Engineer: The target is SphR, a bacterial transcriptional regulator of alkaline phosphatase synthesis, or possibly one domain of it.

Target sequence: MAIRDGKTVDLTAKEYDLIELLMRNPRRVYSRENLMNVVWGYAYAGDYRTVDVHIRRLREKLEKNPAEPEYIMTKWGVGYYFKG

Starting 68-residue minibinder: DDEIREEFIEMFLEFLRQMRKNGSKESLEEYIRKMKEFVEKNRKKVSKVVMFFWRFFLSFTRSVLERQ

What is the site like?

Analyst: It spans two helices, a strand and nearby loops, mixing hydrophobic and charged side chains. All structures and outcomes here come from computation, with no experimental test.

Engineer: The starting design has no reliable pose, so no contacts to go on. What is the verdict on Arg17Val/Phe60Tyr?

Analyst: Predicted to be detrimental. The mutant has no reliable pose either, so contacts cannot explain it.

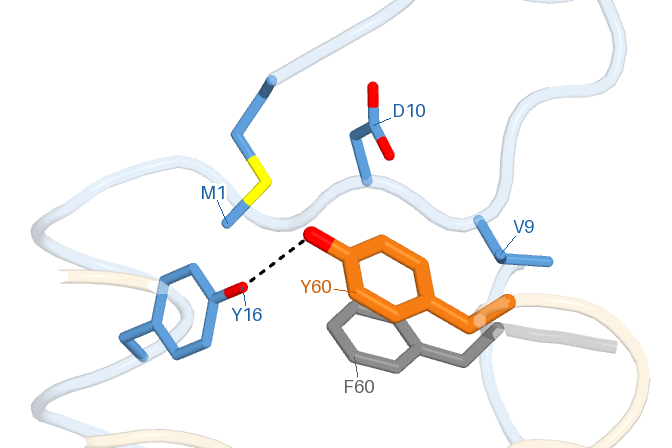
Phe60Tyr near target Met1, Val9, Asp10 and Tyr16, with the old binder overlaid on the new pose, the old side chain gray, the new orange and target residues blue. Here and below, any dashes link polar atoms that lie close in one sampled model; only those that persist from model to model count as bonds in the text.

Engineer: Tell me what Phe60Val alone does to affinity, from that same uncertain start.

Analyst: It raises predicted affinity and is kept. A pose emerges with Val60, in the binder's third helix, against target Leu62. A compact hydrophobic group probably fits where a ring does not.

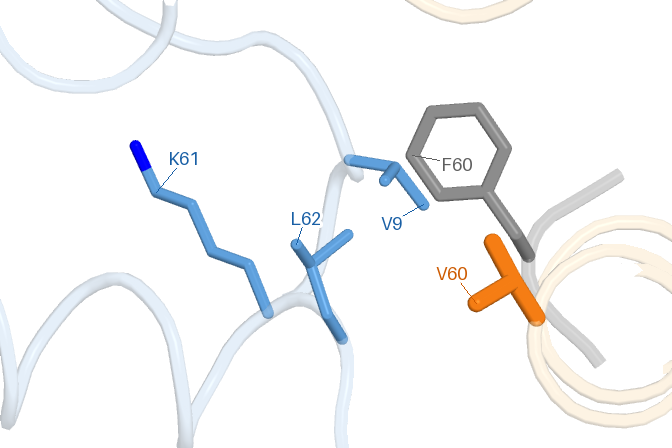
Phe60Val with target Val9, Lys61 and Leu62.

Engineer: Arg20, in the binder's first helix, hydrogen-bonds to the target's Leu11 backbone and touches its Leu11 and Ala13. Does Arg20Pro hold on more tightly?

Analyst: In the model, yes, and it stays. The pose shifts: Pro20 meets target Asp10, binder Leu13 gains target Met23, and binder Phe53 leaves target Pro26. The new seating may outweigh the lost hydrogen bond.

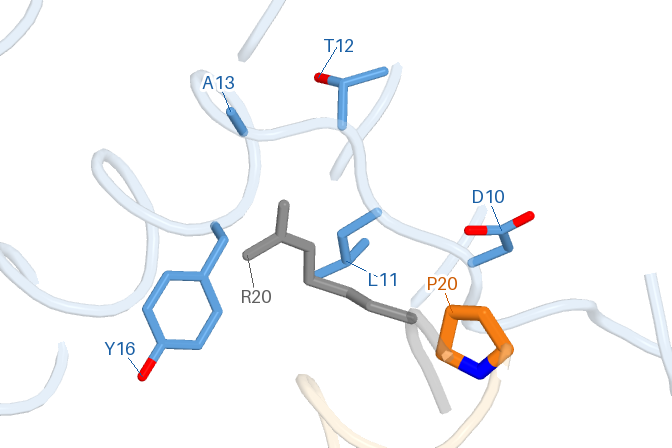
Arg20Pro with target Asp10, Leu11, Thr12, Ala13 and Tyr16.

Engineer: That Leu13 rests on target Tyr16, Glu20 and Met23. Is Leu13Ile a weaker or stronger partner?

Analyst: Weaker, the prediction says. Ile13 retains only Glu20, and contacts gained elsewhere don't compensate. Branching next to the backbone probably suits this spot less well.

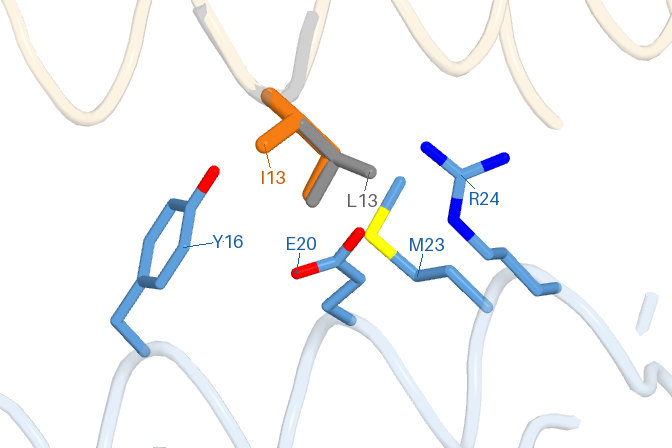
Leu13Ile with target Tyr16, Glu20, Met23 and Arg24.

Engineer: Val64, in our third helix, has no steady contact. Does Val64Asn give better affinity than the best design so far?

Analyst: No, poorer predicted affinity, although Asn64 hydrogen-bonds to target Thr8. That bond may not repay the cost of taking an amide out of water.

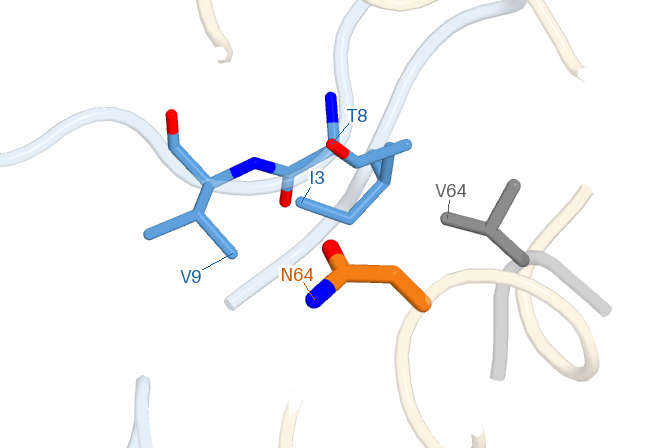
Val64Asn with target Ile3, Thr8 and Val9.

Engineer: Val49, in the same helix, also lacks a steady contact. Does Val49Glu make the binder less sticky?

Analyst: No, it is modelled as stickier and carries forward. Glu49 only grazes target Pro26 and Arg27, but its negative charge plausibly complements the arginine.

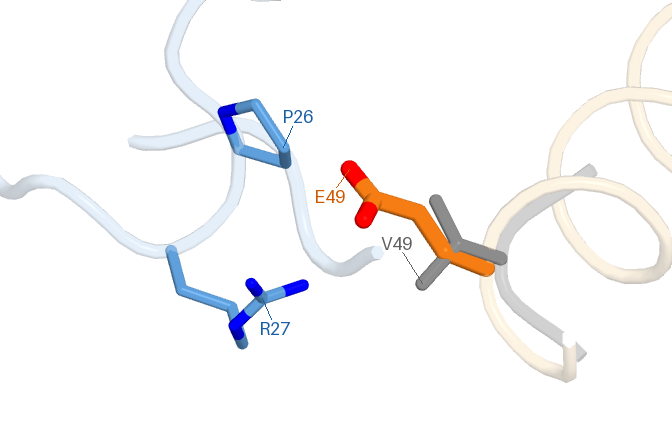
Val49Glu with target Pro26 and Arg27.

Engineer: Lys45, in our second helix, makes no lasting contact, while Phe53 lies against target Met23 and Phe82. Your verdict on Lys45Arg/Phe53Tyr?

Analyst: Computed as beneficial, so both stay. Tyr53 keeps that packing and hydrogen-bonds to the target's Met23 backbone, while Arg45 remains unengaged. Binder Leu13 also gains target Arg24, and binder Val64 target Val9. The hydroxyl may help, but neither mutation is isolated.

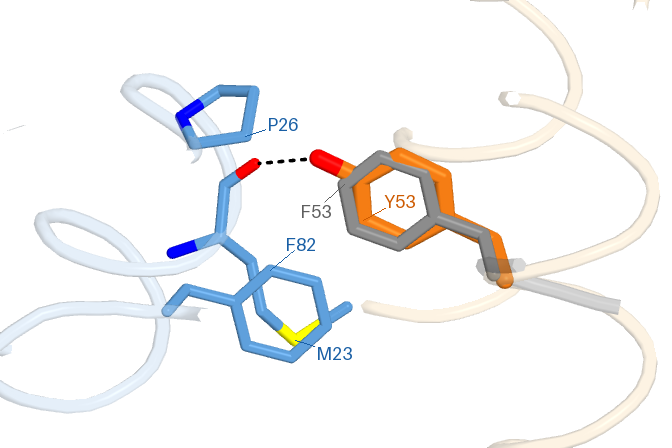
Phe53Tyr with target Met23, Pro26 and Phe82.

Engineer: Our Leu13 now touches target Tyr16, Glu20, Met23 and Arg24, and our loop residue Ser24 touches nothing steadily. What does Leu13Val/Ser24Ile do to affinity?

Analyst: It lowers predicted affinity. Val13 loses target Met23, and Ile24 finds no partner. Valine may be too short, though either mutation could be responsible.

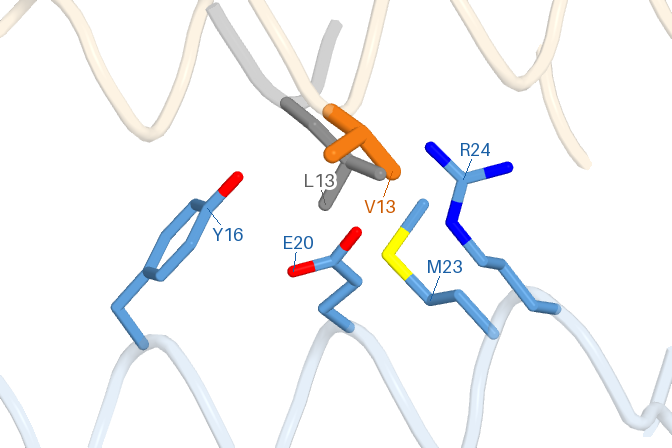
Leu13Val with target Tyr16, Glu20, Met23 and Arg24.

Engineer: Arg67, near the binder's end, brushes target Asp5 and Lys7. Does Arg67Ala grip more tightly?

Analyst: Seemingly not; the modelled grip stays similar, and Arg67 remains. Alanine settles against target Gly6 and Lys7, suggesting this edge doesn't need a long, charged side chain.

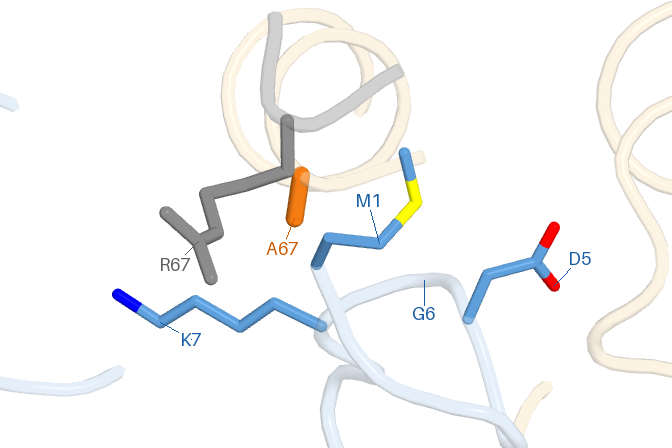
Arg67Ala with target Met1, Asp5, Gly6 and Lys7.

Engineer: Our Glu10 forms a salt bridge with target Arg24, our Phe56 sits against target Leu62, Tyr71 and Phe82, and our terminal Gln68 has no steady contact. Is Glu10Asp/Phe56Val/Gln68Leu a weaker or stronger partner?

Analyst: Much weaker, by prediction. Asp10 preserves the bridge and Leu68 stays unengaged, but Val56 reaches only Tyr71. An underfilled hydrophobic patch is the likeliest cause, though the mutations come together.

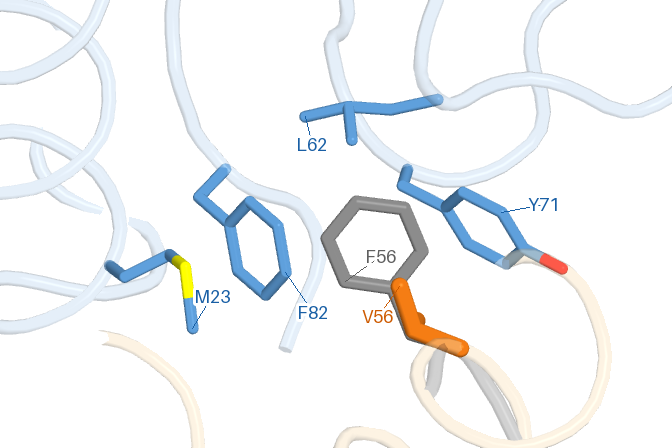
Phe56Val with target Met23, Leu62, Tyr71 and Phe82.

Engineer: Neither Glu6 in our first helix nor Ser63 in our third has a steady contact. Does Glu6Asn/Ser63Met improve on the best design so far?

Analyst: Yes, better affinity is expected, and both are retained. Met63 reaches target Leu62 and Glu63, while Asn6 stays clear. Methionine plausibly extends the hydrophobic contact, but Asn6 could contribute too.

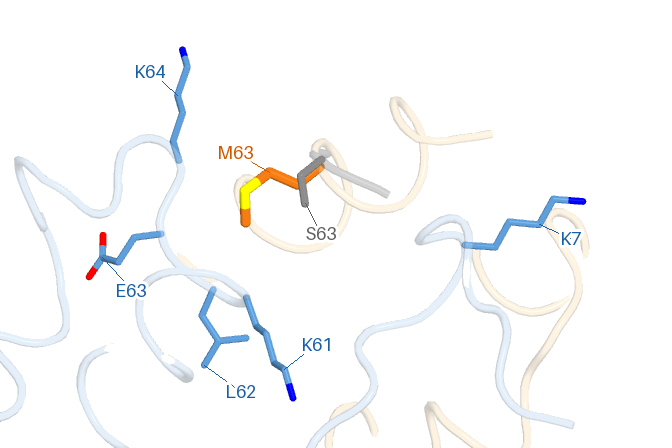
Ser63Met with target Lys7, Lys61, Leu62, Glu63 and Lys64.

Engineer: Our Leu13 still contacts target Tyr16, Glu20, Met23 and Arg24. In this background, does Leu13Ile make the binder less sticky?

Analyst: Yes, less sticky in the model. This time isoleucine loses only Arg24, again suggesting that leucine's shape covers this target helix better.

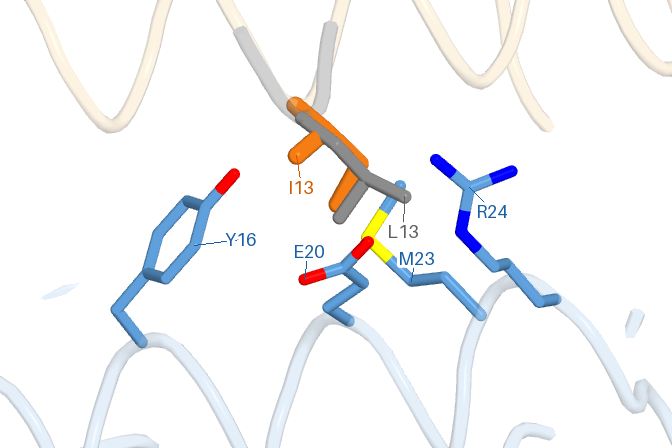
Leu13Ile with target Tyr16, Glu20, Met23 and Arg24.

Engineer: Leu28, in our second helix, has no lasting target contact, and Val60 leans on target Leu62. The verdict on Leu28Ile/Val60Ser?

Analyst: Predicted to be severely detrimental, with no dependable pose left. Serine probably removes a hydrophobic anchor, although Ile28 might also disturb the binder's fold.

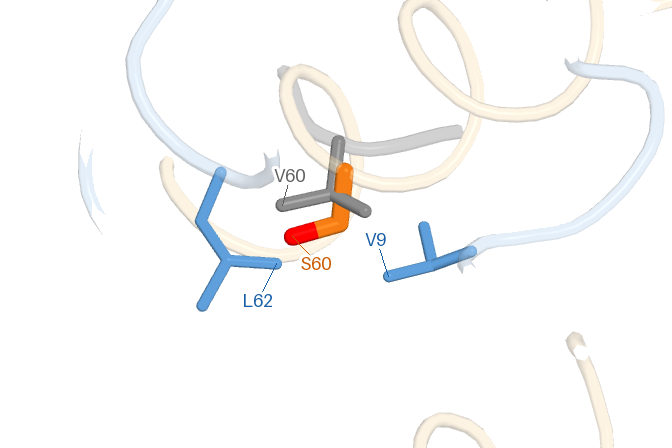
Val60Ser, overlaid on the earlier design's pose, with target Val9 and Leu62.

Engineer: Our loop residue Gly23 skims target Thr8, while our Lys25 and Leu28 make no steady contact. What does Gly23Ser/Lys25Arg/Leu28Val do to affinity?

Analyst: It raises computed affinity, and all three carry forward. Ser23 just brushes target Asp10 and the others remain unengaged, so the contacts don't explain the gain.

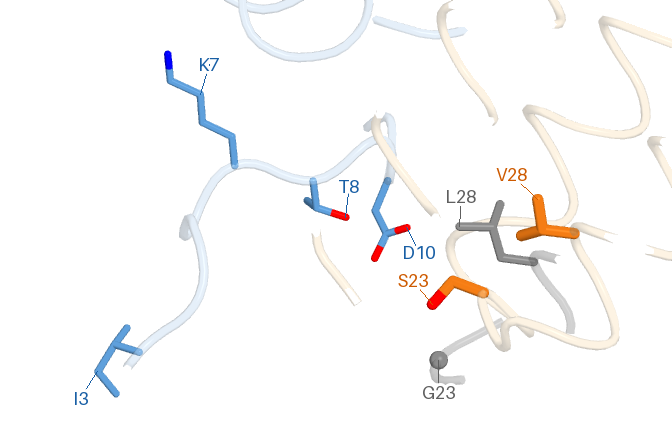
Gly23Ser and Leu28Val with target Ile3, Lys7, Thr8 and Asp10.

Engineer: Our Glu10 pairs with target Arg24, and our Tyr53 has its hydrogen bond and its packing on target Met23 and Phe82. Does Glu10Leu/Tyr53Ile hold on more tightly?

Analyst: Seemingly not; the predicted grip is similar, so neither is adopted. The salt bridge and hydrogen bond disappear, and Ile53 keeps only Phe82. Binder Ile9 gains target Met23 and Arg24, which may help offset these and other lost contacts.

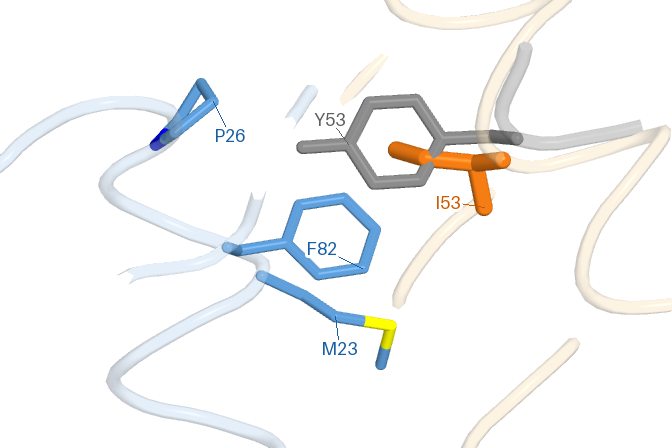
Tyr53Ile with target Met23, Pro26 and Phe82.

Engineer: Our Phe56 still nestles against target Leu62, Tyr71 and Phe82. Is Phe56Lys a weaker or stronger partner?

Analyst: Far weaker, the model indicates, and no reliable pose survives. Lysine removes the ring and would put a charge in a hydrophobic patch, both likely costly.

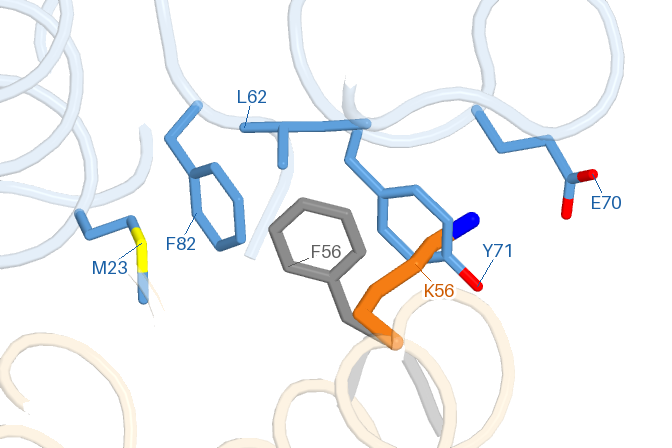
Phe56Lys, overlaid on the earlier design's pose, with target Met23, Leu62, Glu70, Tyr71 and Phe82.

Engineer: Which design is best overall?

Analyst: The one carrying Glu6Asn/Arg20Pro/Gly23Ser/Lys25Arg/Leu28Val/Lys45Arg/Val49Glu/Phe53Tyr/Phe60Val/Ser63Met. It is predicted to bind far better than the start, with a confidently modelled interface.

Final sequence: DDEIRNEFIEMFLEFLRQMPKNSSRESVEEYIRKMKEFVEKNRKRVSKEVMFYWRFFLSVTRMVLERQ

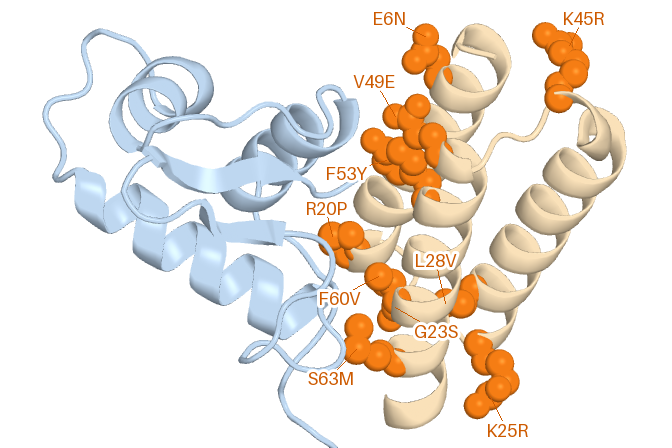
The final complex, with the target pale blue, the binder pale orange and side chains that differ from the start as orange spheres.

Engineer: So what does this target want from a binder?

Analyst: The predictions favor a hydrophobic face built from the binder's first and third helices. Its core is aromatic Phe56 against target Leu62, Tyr71 and Phe82, compact Val60 against target Val9 and Leu62, and Leu13 along the target helix from Tyr16 to Arg24. Binder Phe52, Tyr53, Met63 and Val64 extend that face, and Pro20 suits the end of the first helix.

At the rim, binder Glu10 and Glu49 form salt bridges with target Arg24 and Arg27 respectively, though Glu10, Tyr53 and Arg67 all appear replaceable. The predictions argue against isoleucine or valine at binder position 13, a small or charged residue at 56, a bulky or polar one at 60, and asparagine at 64, with the caveat that several of these appear only alongside other mutations.